# A minibinder against a bacterial AAA-ATPase-like protein

The surface this binder covers is mostly helical, a strip of phenylalanine and isoleucine side chains bordered by asparagines and serines. It belongs to a bacterial AAA-ATPase-like domain-containing protein, and the 66-residue minibinder meets it chiefly with two helices.

Target sequence: MVDDFEKDNPGFFYNPSKTFIDLYMKSGFYIAELVKRLYNSKCLKNTFPNFEERLKRILENQVCGFVPSPFIYNISTNFIFGNLSRDISRKNFVLEDTIPAAKEGKLQKLVDKYFE

Starting binder: HLSPAEREYARAKRRLREIFAEWRRDPKNEEARRLARAYALGLIETPGPSAADRAEFEGILREVAQ

Co-folded model of the target and the binder:
Amino acid sequence: MVDDFEKDNPGFFYNPSKTFIDLYMKSGFYIAELVKRLYNSKCLKNTFPNFEERLKRILENQVCGFVPSPFIYNISTNFIFGNLSRDISRKNFVLEDTIPAAKEGKLQKLVDKYFE
Amino acid sequence: HLSPAEREYARAKRRLREIFAEWRRDPKNEEARRLARAYALGLIETPGPSAADRAEFEGILREVAQ
Repeated sequence: MVDDFEKDNPGFFYNPSKTFIDLYMKSGFYIAELVKRLYNSKCLKNTFPNFEERLKRILENQVCGFVPSPFIYNISTNFIFGNLSRDISRKNFVLEDTIPAAKEGKLQKLVDKYFE
Repeated sequence: HLSPAEREYARAKRRLREIFAEWRRDPKNEEARRLARAYALGLIETPGPSAADRAEFEGILREVAQ
């Protein structure tokens, strides 16, 4: 049911300052693909020509996600960040199981708590 | 028998072995290399691997690092 809500409402949590959200992260594949596409966009290349600043902008401001367990957190952050600088904050990747909030109809409240 | 955490760990081991096999068949697959690295690191960093499993995961890390 939680996964169905995410599928049925992929744009509901869209915010111009936080463009993309993964409500239940697994390997981080979805986020990593988004980072790749944003990184290669002409808009971001023109605005942030320095690659380190561009990645920092993307990872700290444009993508975010909820990770349901510490183990998945380790796997997904290792995949998304790889060998990137430790100066890039992981604040947008929150260790939180979203299923209870979704079952109570409070998922938007949870999202706003962390990503407003 | 197995806790949810132990089931998650076992599933990740199977997935790592599948990803690593896929990468071995096509070493140019950078995505498979990154996933294998991420899974191996996650499994090593999580308490509980047997000595044999740990040696396996460390071996995988050495191979995909090249």

All structures and effects on binding here are computed, not measured, and reflect how a structure prediction model rates the interface. Each mutant is made from the running best and compared with it. Residues are the binder's unless marked as the target's.

## The second helix

The first mutant combines A38->D and E45->L, both in the second helix, and ranks worse. A38 lies against target I75, N78 and F79, while E45 only grazes target N74 and N78. The mutant cannot be placed reliably on the target. Burying a carboxylate beside hydrophobic groups is a plausible cost, though either swap could be responsible.

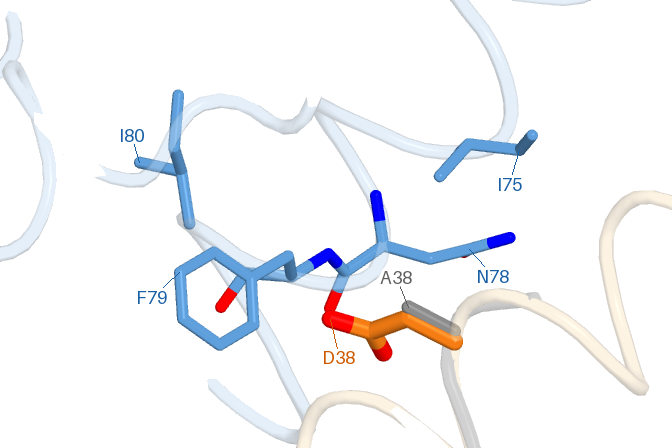
A38->D overlaid on the earlier pose near target I75, N78 and F79, with the old side chain gray, the new one orange and target residues blue. In every panel, a dashed line is a polar contact in that particular model; the description keeps to bonds found in a majority of the models.

E31->T with E45->Q, in the same helix, ranks better and becomes the running best. T31 keeps the glutamate's contact with target F29, and Q45 forms a hydrogen bond to target N74. Elsewhere, Y9 reaches target F71 and L41 loses target N78. An amide can both donate and accept hydrogen bonds, which may suit these asparagines, but the credit belongs to the pair.

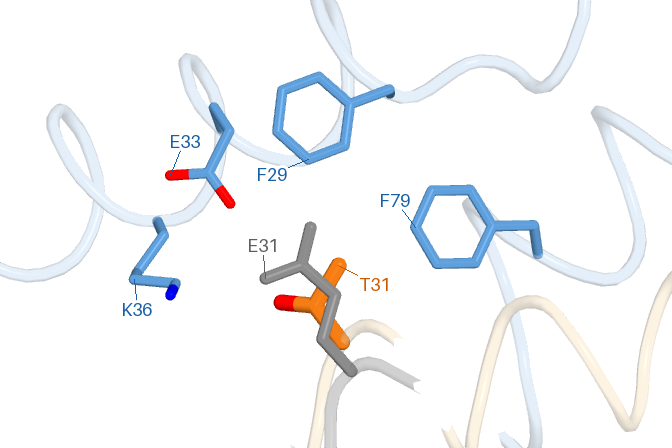
E31->T beside target F29, E33, K36 and F79.

## The first helix and the hydrophobic strip

A12->L, in the first helix, outperforms the running best by a wide margin in silico and replaces it. Alanine reaches only target F71, whereas leucine spans target F71, I72 and I75, probably filling space that a methyl group leaves empty. L41 regains target N78, and Q45 moves its hydrogen bond to that residue while still touching target N74. E8 gives up target I72, and A38 gives up target I75.

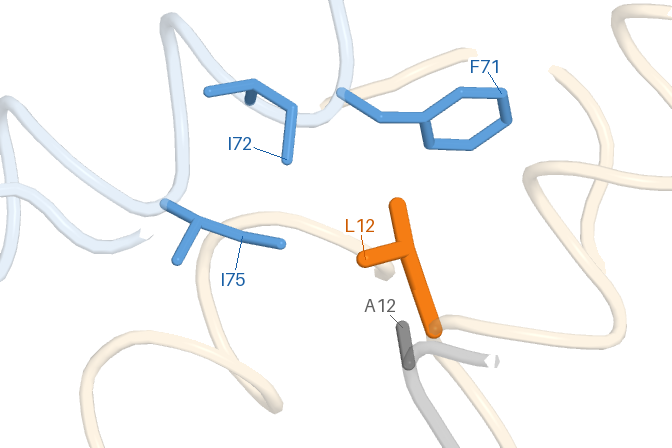
A12->L among target F71, I72 and I75.

Pairing L12->F with Y39->R in the second helix is predicted to be very harmful. Both original residues touch target I75, and no dependable pose emerges without them. A rigid ring may fit poorly where leucine sits, and arginine brings charge to a nonpolar surface, but the two effects cannot be separated.

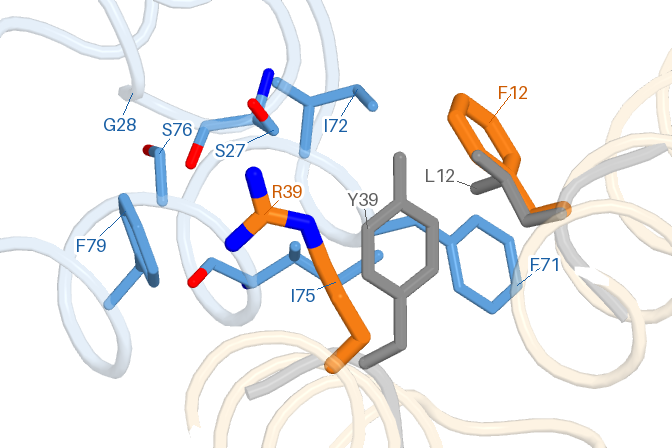
L12->F and Y39->R overlaid on the earlier pose near target F71, I72, I75 and F79.

The calculation is essentially indifferent to K13->I, and the swap is not kept. Although it adjoins L12 in the first helix, position 13 makes no lasting target contact as either lysine or isoleucine.

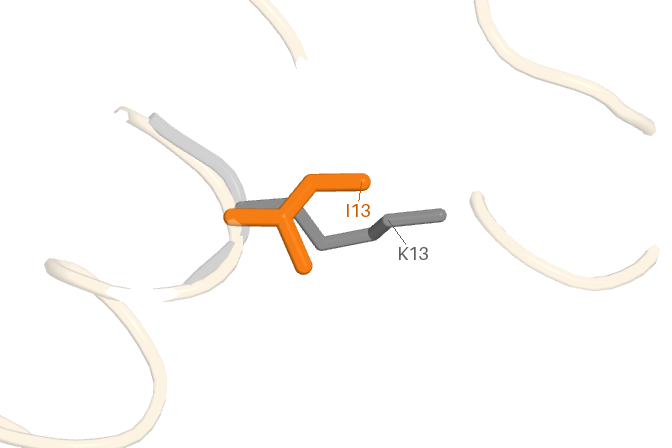
K13->I, with no target residue close enough to draw.

## The two ends of the interface

L35->P with A38->R ranks far worse. In the running best, both second-helix residues rest against target F79, with A38 also meeting target N78. The mutant's placement is uncertain. Proline tends to disrupt a helix, and arginine may be too large for the alanine's space, so either could be at fault.

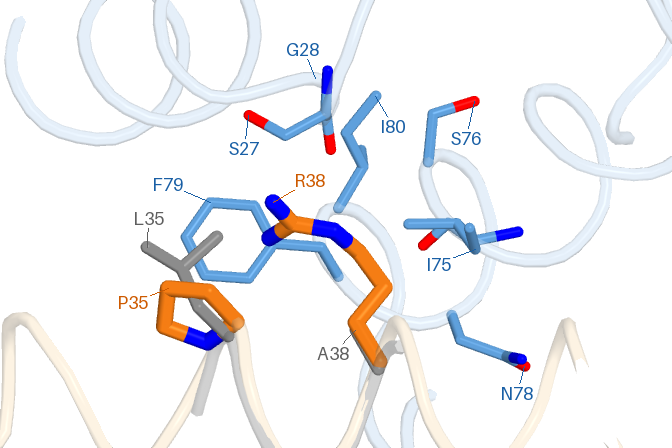
L35->P and A38->R overlaid on the earlier pose near target I75, N78 and F79.

In the first helix, E8->K with Y9->F is strongly disfavored by the calculation. Both positions still touch target F71, but the hydrogen bond from E8 to target S69 disappears. T46, in the loop after the second helix, loses target P70, while A38 regains target I75. The missing bond is a likely cause, although this mutant also removes the tyrosine hydroxyl.

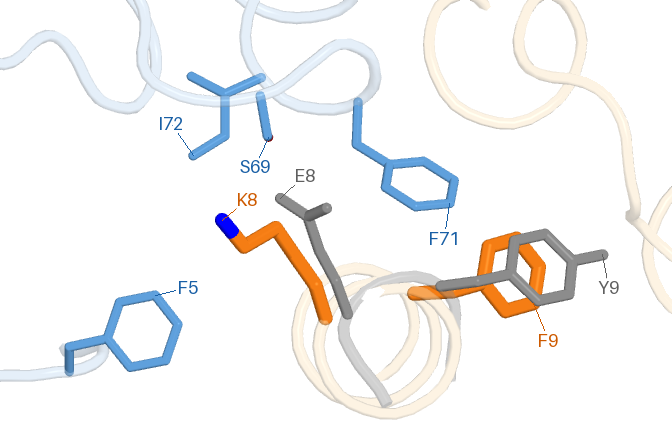
E8->K and Y9->F beside target S69, F71 and I72.

The second-helix swaps L35->Y and Q45->S are together far inferior by the score. Y35 keeps leucine's contact with target F79, reaches target F29 and hydrogen-bonds to target S27. S45 bonds to target N74, but glutamine's bond to target N78 is gone. L43 also loses target F71, and T46 loses both target P70 and its hydrogen bond to target N74. The gains at one end seem not to repay the losses at the other.

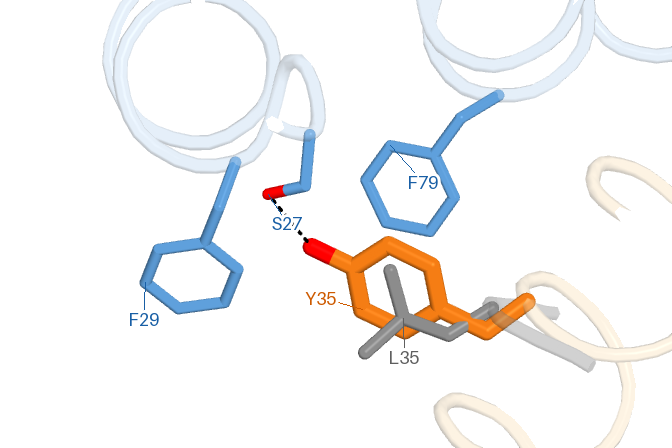
L35->Y beside target S27, F29 and F79.

## Around position 42 and across the helix pair

G42->N with Q45->H, late in the second helix, underperforms badly in silico. G42 only brushes target N74, I75 and N78, while Q45 supplies the hydrogen bond to target N78. No trustworthy pose is found. Asparagine may crowd the glycine's site, or histidine may fail to reproduce the bond.

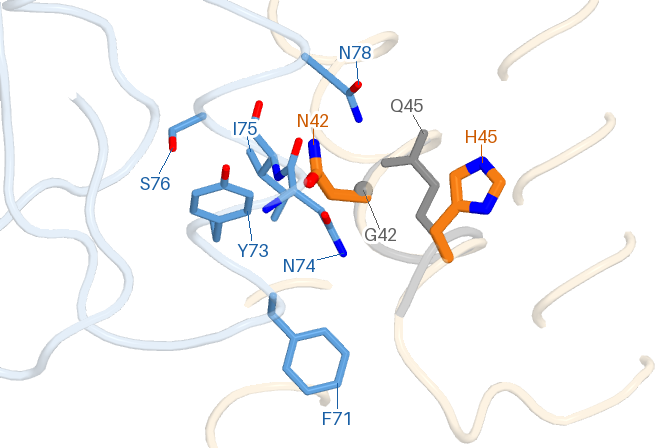
G42->N and Q45->H overlaid on the earlier pose near target F71, N74, I75 and N78.

A10->R is predicted to be harmless but brings no clear gain, so the running best stands. Neither side chain engages the target consistently from this first-helix position, which probably explains the tolerance.

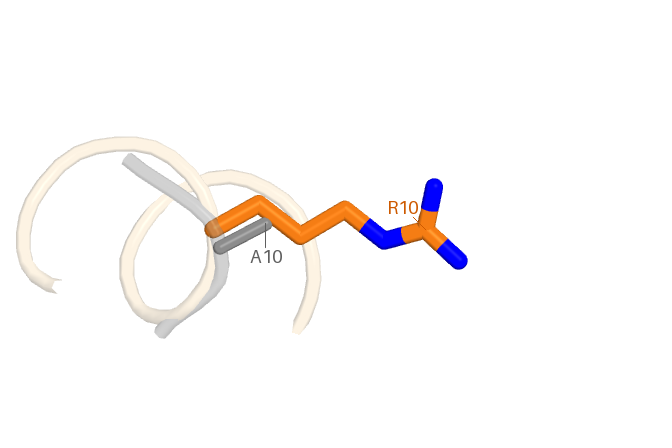
A10->R, with no target residue within drawing range.

On its own, G42->S ranks far worse. Serine touches target N74 and I75 more fully than glycine and adds a hydrogen bond to the backbone of target F71. Yet L41 loses target N78, L43 loses target F71, and Q45 loses its close fit against target N74. Even a small side chain here appears to wedge the helices apart, so glycine's faint contacts may signal a lack of room.

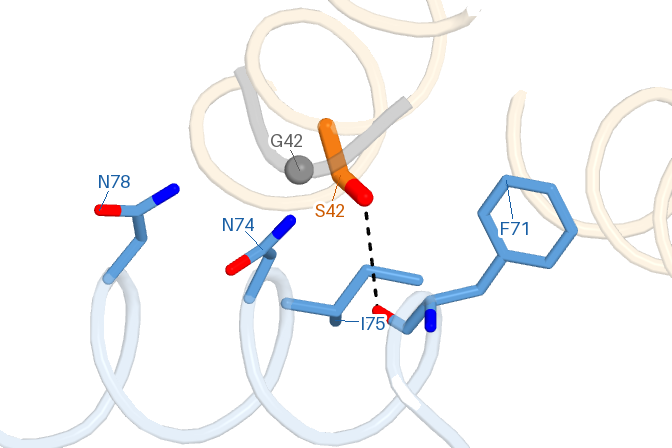
G42->S among target F71, N74, I75 and N78.

The calculation heavily disfavors A38->I with G42->A. These positions lie a turn apart on the second helix, A38 against target N78 and F79 and G42 near target N74, I75 and N78. The mutant has no reliable pose. Both swaps add nonpolar bulk, which suggests crowding at one or both sites.

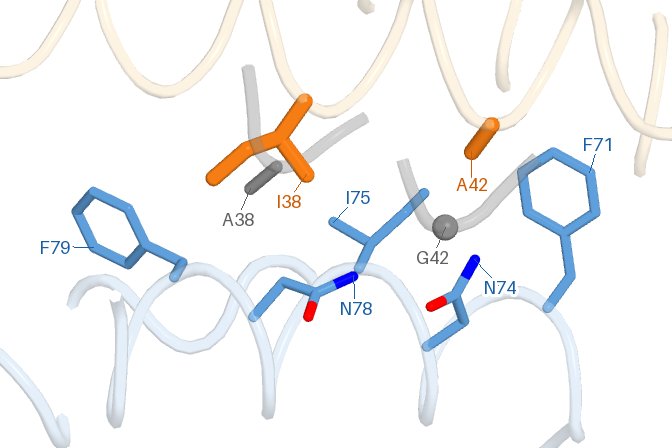
A38->I and G42->A overlaid on the earlier pose near target N74, I75, N78 and F79.

L12->Y with G42->R is likewise much inferior by the score. It enlarges both the leucine that spans target F71, I72 and I75 and the glycine on the neighboring helix, leaving the binding geometry unresolved. Since serine at 42 is already costly, arginine could account for the result, and tyrosine cannot be judged separately.

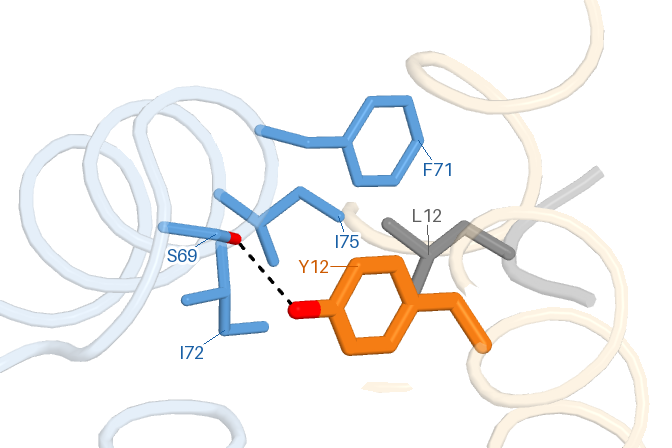
L12->Y overlaid on the earlier pose near target S69, F71, I72 and I75.

## The flanks of the strip

E8->K alone is predicted to do great harm. Glutamate hydrogen-bonds to target S69 and leans on target F71, whereas this lysine holds no consistent contact, and Q45 slips from target N74. Lysine cannot accept a hydrogen bond as a carboxylate does, which may explain the loss. This swap could suffice to explain the earlier result with Y9->F.

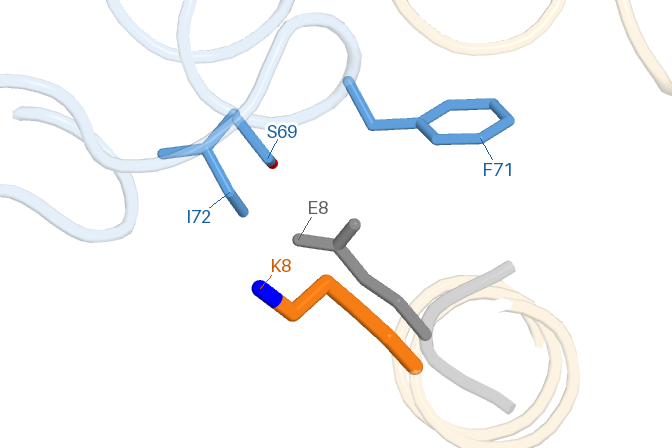
E8->K beside target S69, F71 and I72.

Combining E8->K with L35->Y also ranks far below the running best. The swaps replace the partners of target S69 and F79 at opposite ends of the interface, and the model cannot settle on a pose. Tyrosine evidently does not rescue the lysine, though its own effect remains unknown.

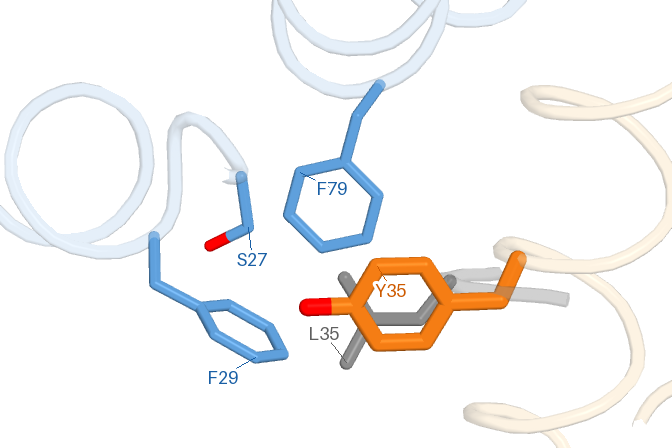
L35->Y overlaid on the earlier pose near target S27, F29 and F79.

L41->V, in the second helix, underperforms sharply in silico. Leucine rests against target N78, which the shorter valine scarcely reaches. Contacts from L43 to target F71, Q45 to target N74 and T46 to target P70 also disappear. Valine's shorter reach and lower helix propensity may together unsettle this end of the helix.

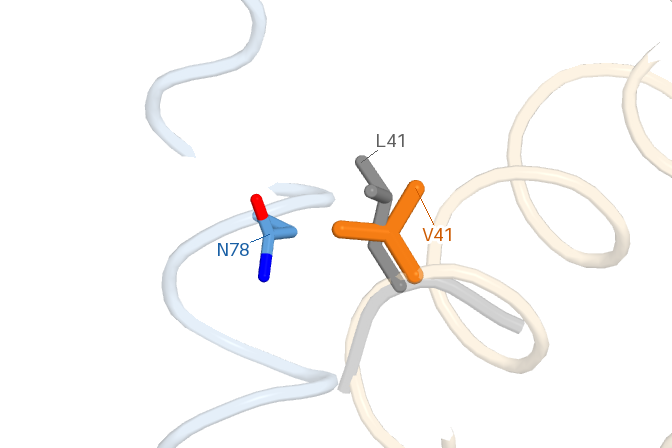
L41->V beside target N78.

## The interface as a whole

The overall best carries A12->L, E31->T and E45->Q. It ranks far better than the start, and its predicted interface is confident.

Final binder: HLSPAEREYARLKRRLREIFAEWRRDPKNETARRLARAYALGLIQTPGPSAADRAEFEGILREVAQ

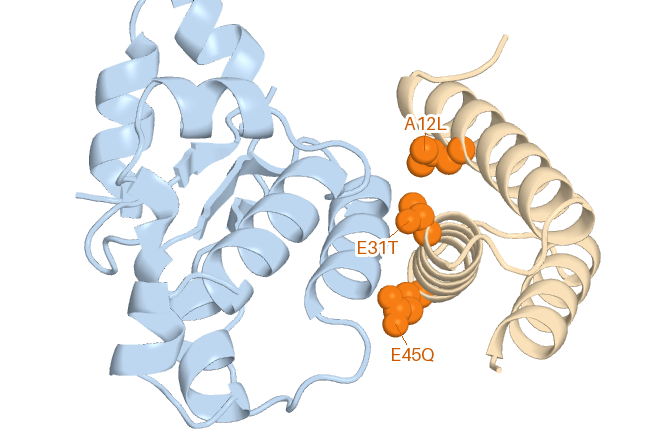
The final complex, with the target pale blue, the binder pale orange and the side chains that differ from the start as orange spheres.

The predictions favor a snug nonpolar cover over target F71, I72 and I75, with leucine at 12 supported by Y9, Y39 and L43. Along the second helix they favor glycine at 42 and leucine's reach at 41. The best design also keeps a small A38 and an aliphatic L35 against target F79, with T31 at target F29, though none is tested alone.

Around the edges, the favored arrangement has polar partners: E8 for target S69, Q45 for target N78, T46 for target N74, R34 for the backbone of target F79, and R37 for target N83. Positions 10 and 13 tolerate the swaps tried.

The calculations argue against lysine at 8, valine at 41 and added bulk at 42. On the weaker evidence of paired swaps, they also discourage aromatics at 12, larger or charged residues at 38, arginine at 39 and proline at 35. On this surface, a new hydrogen bond appears worthwhile only if the neighboring contacts survive it.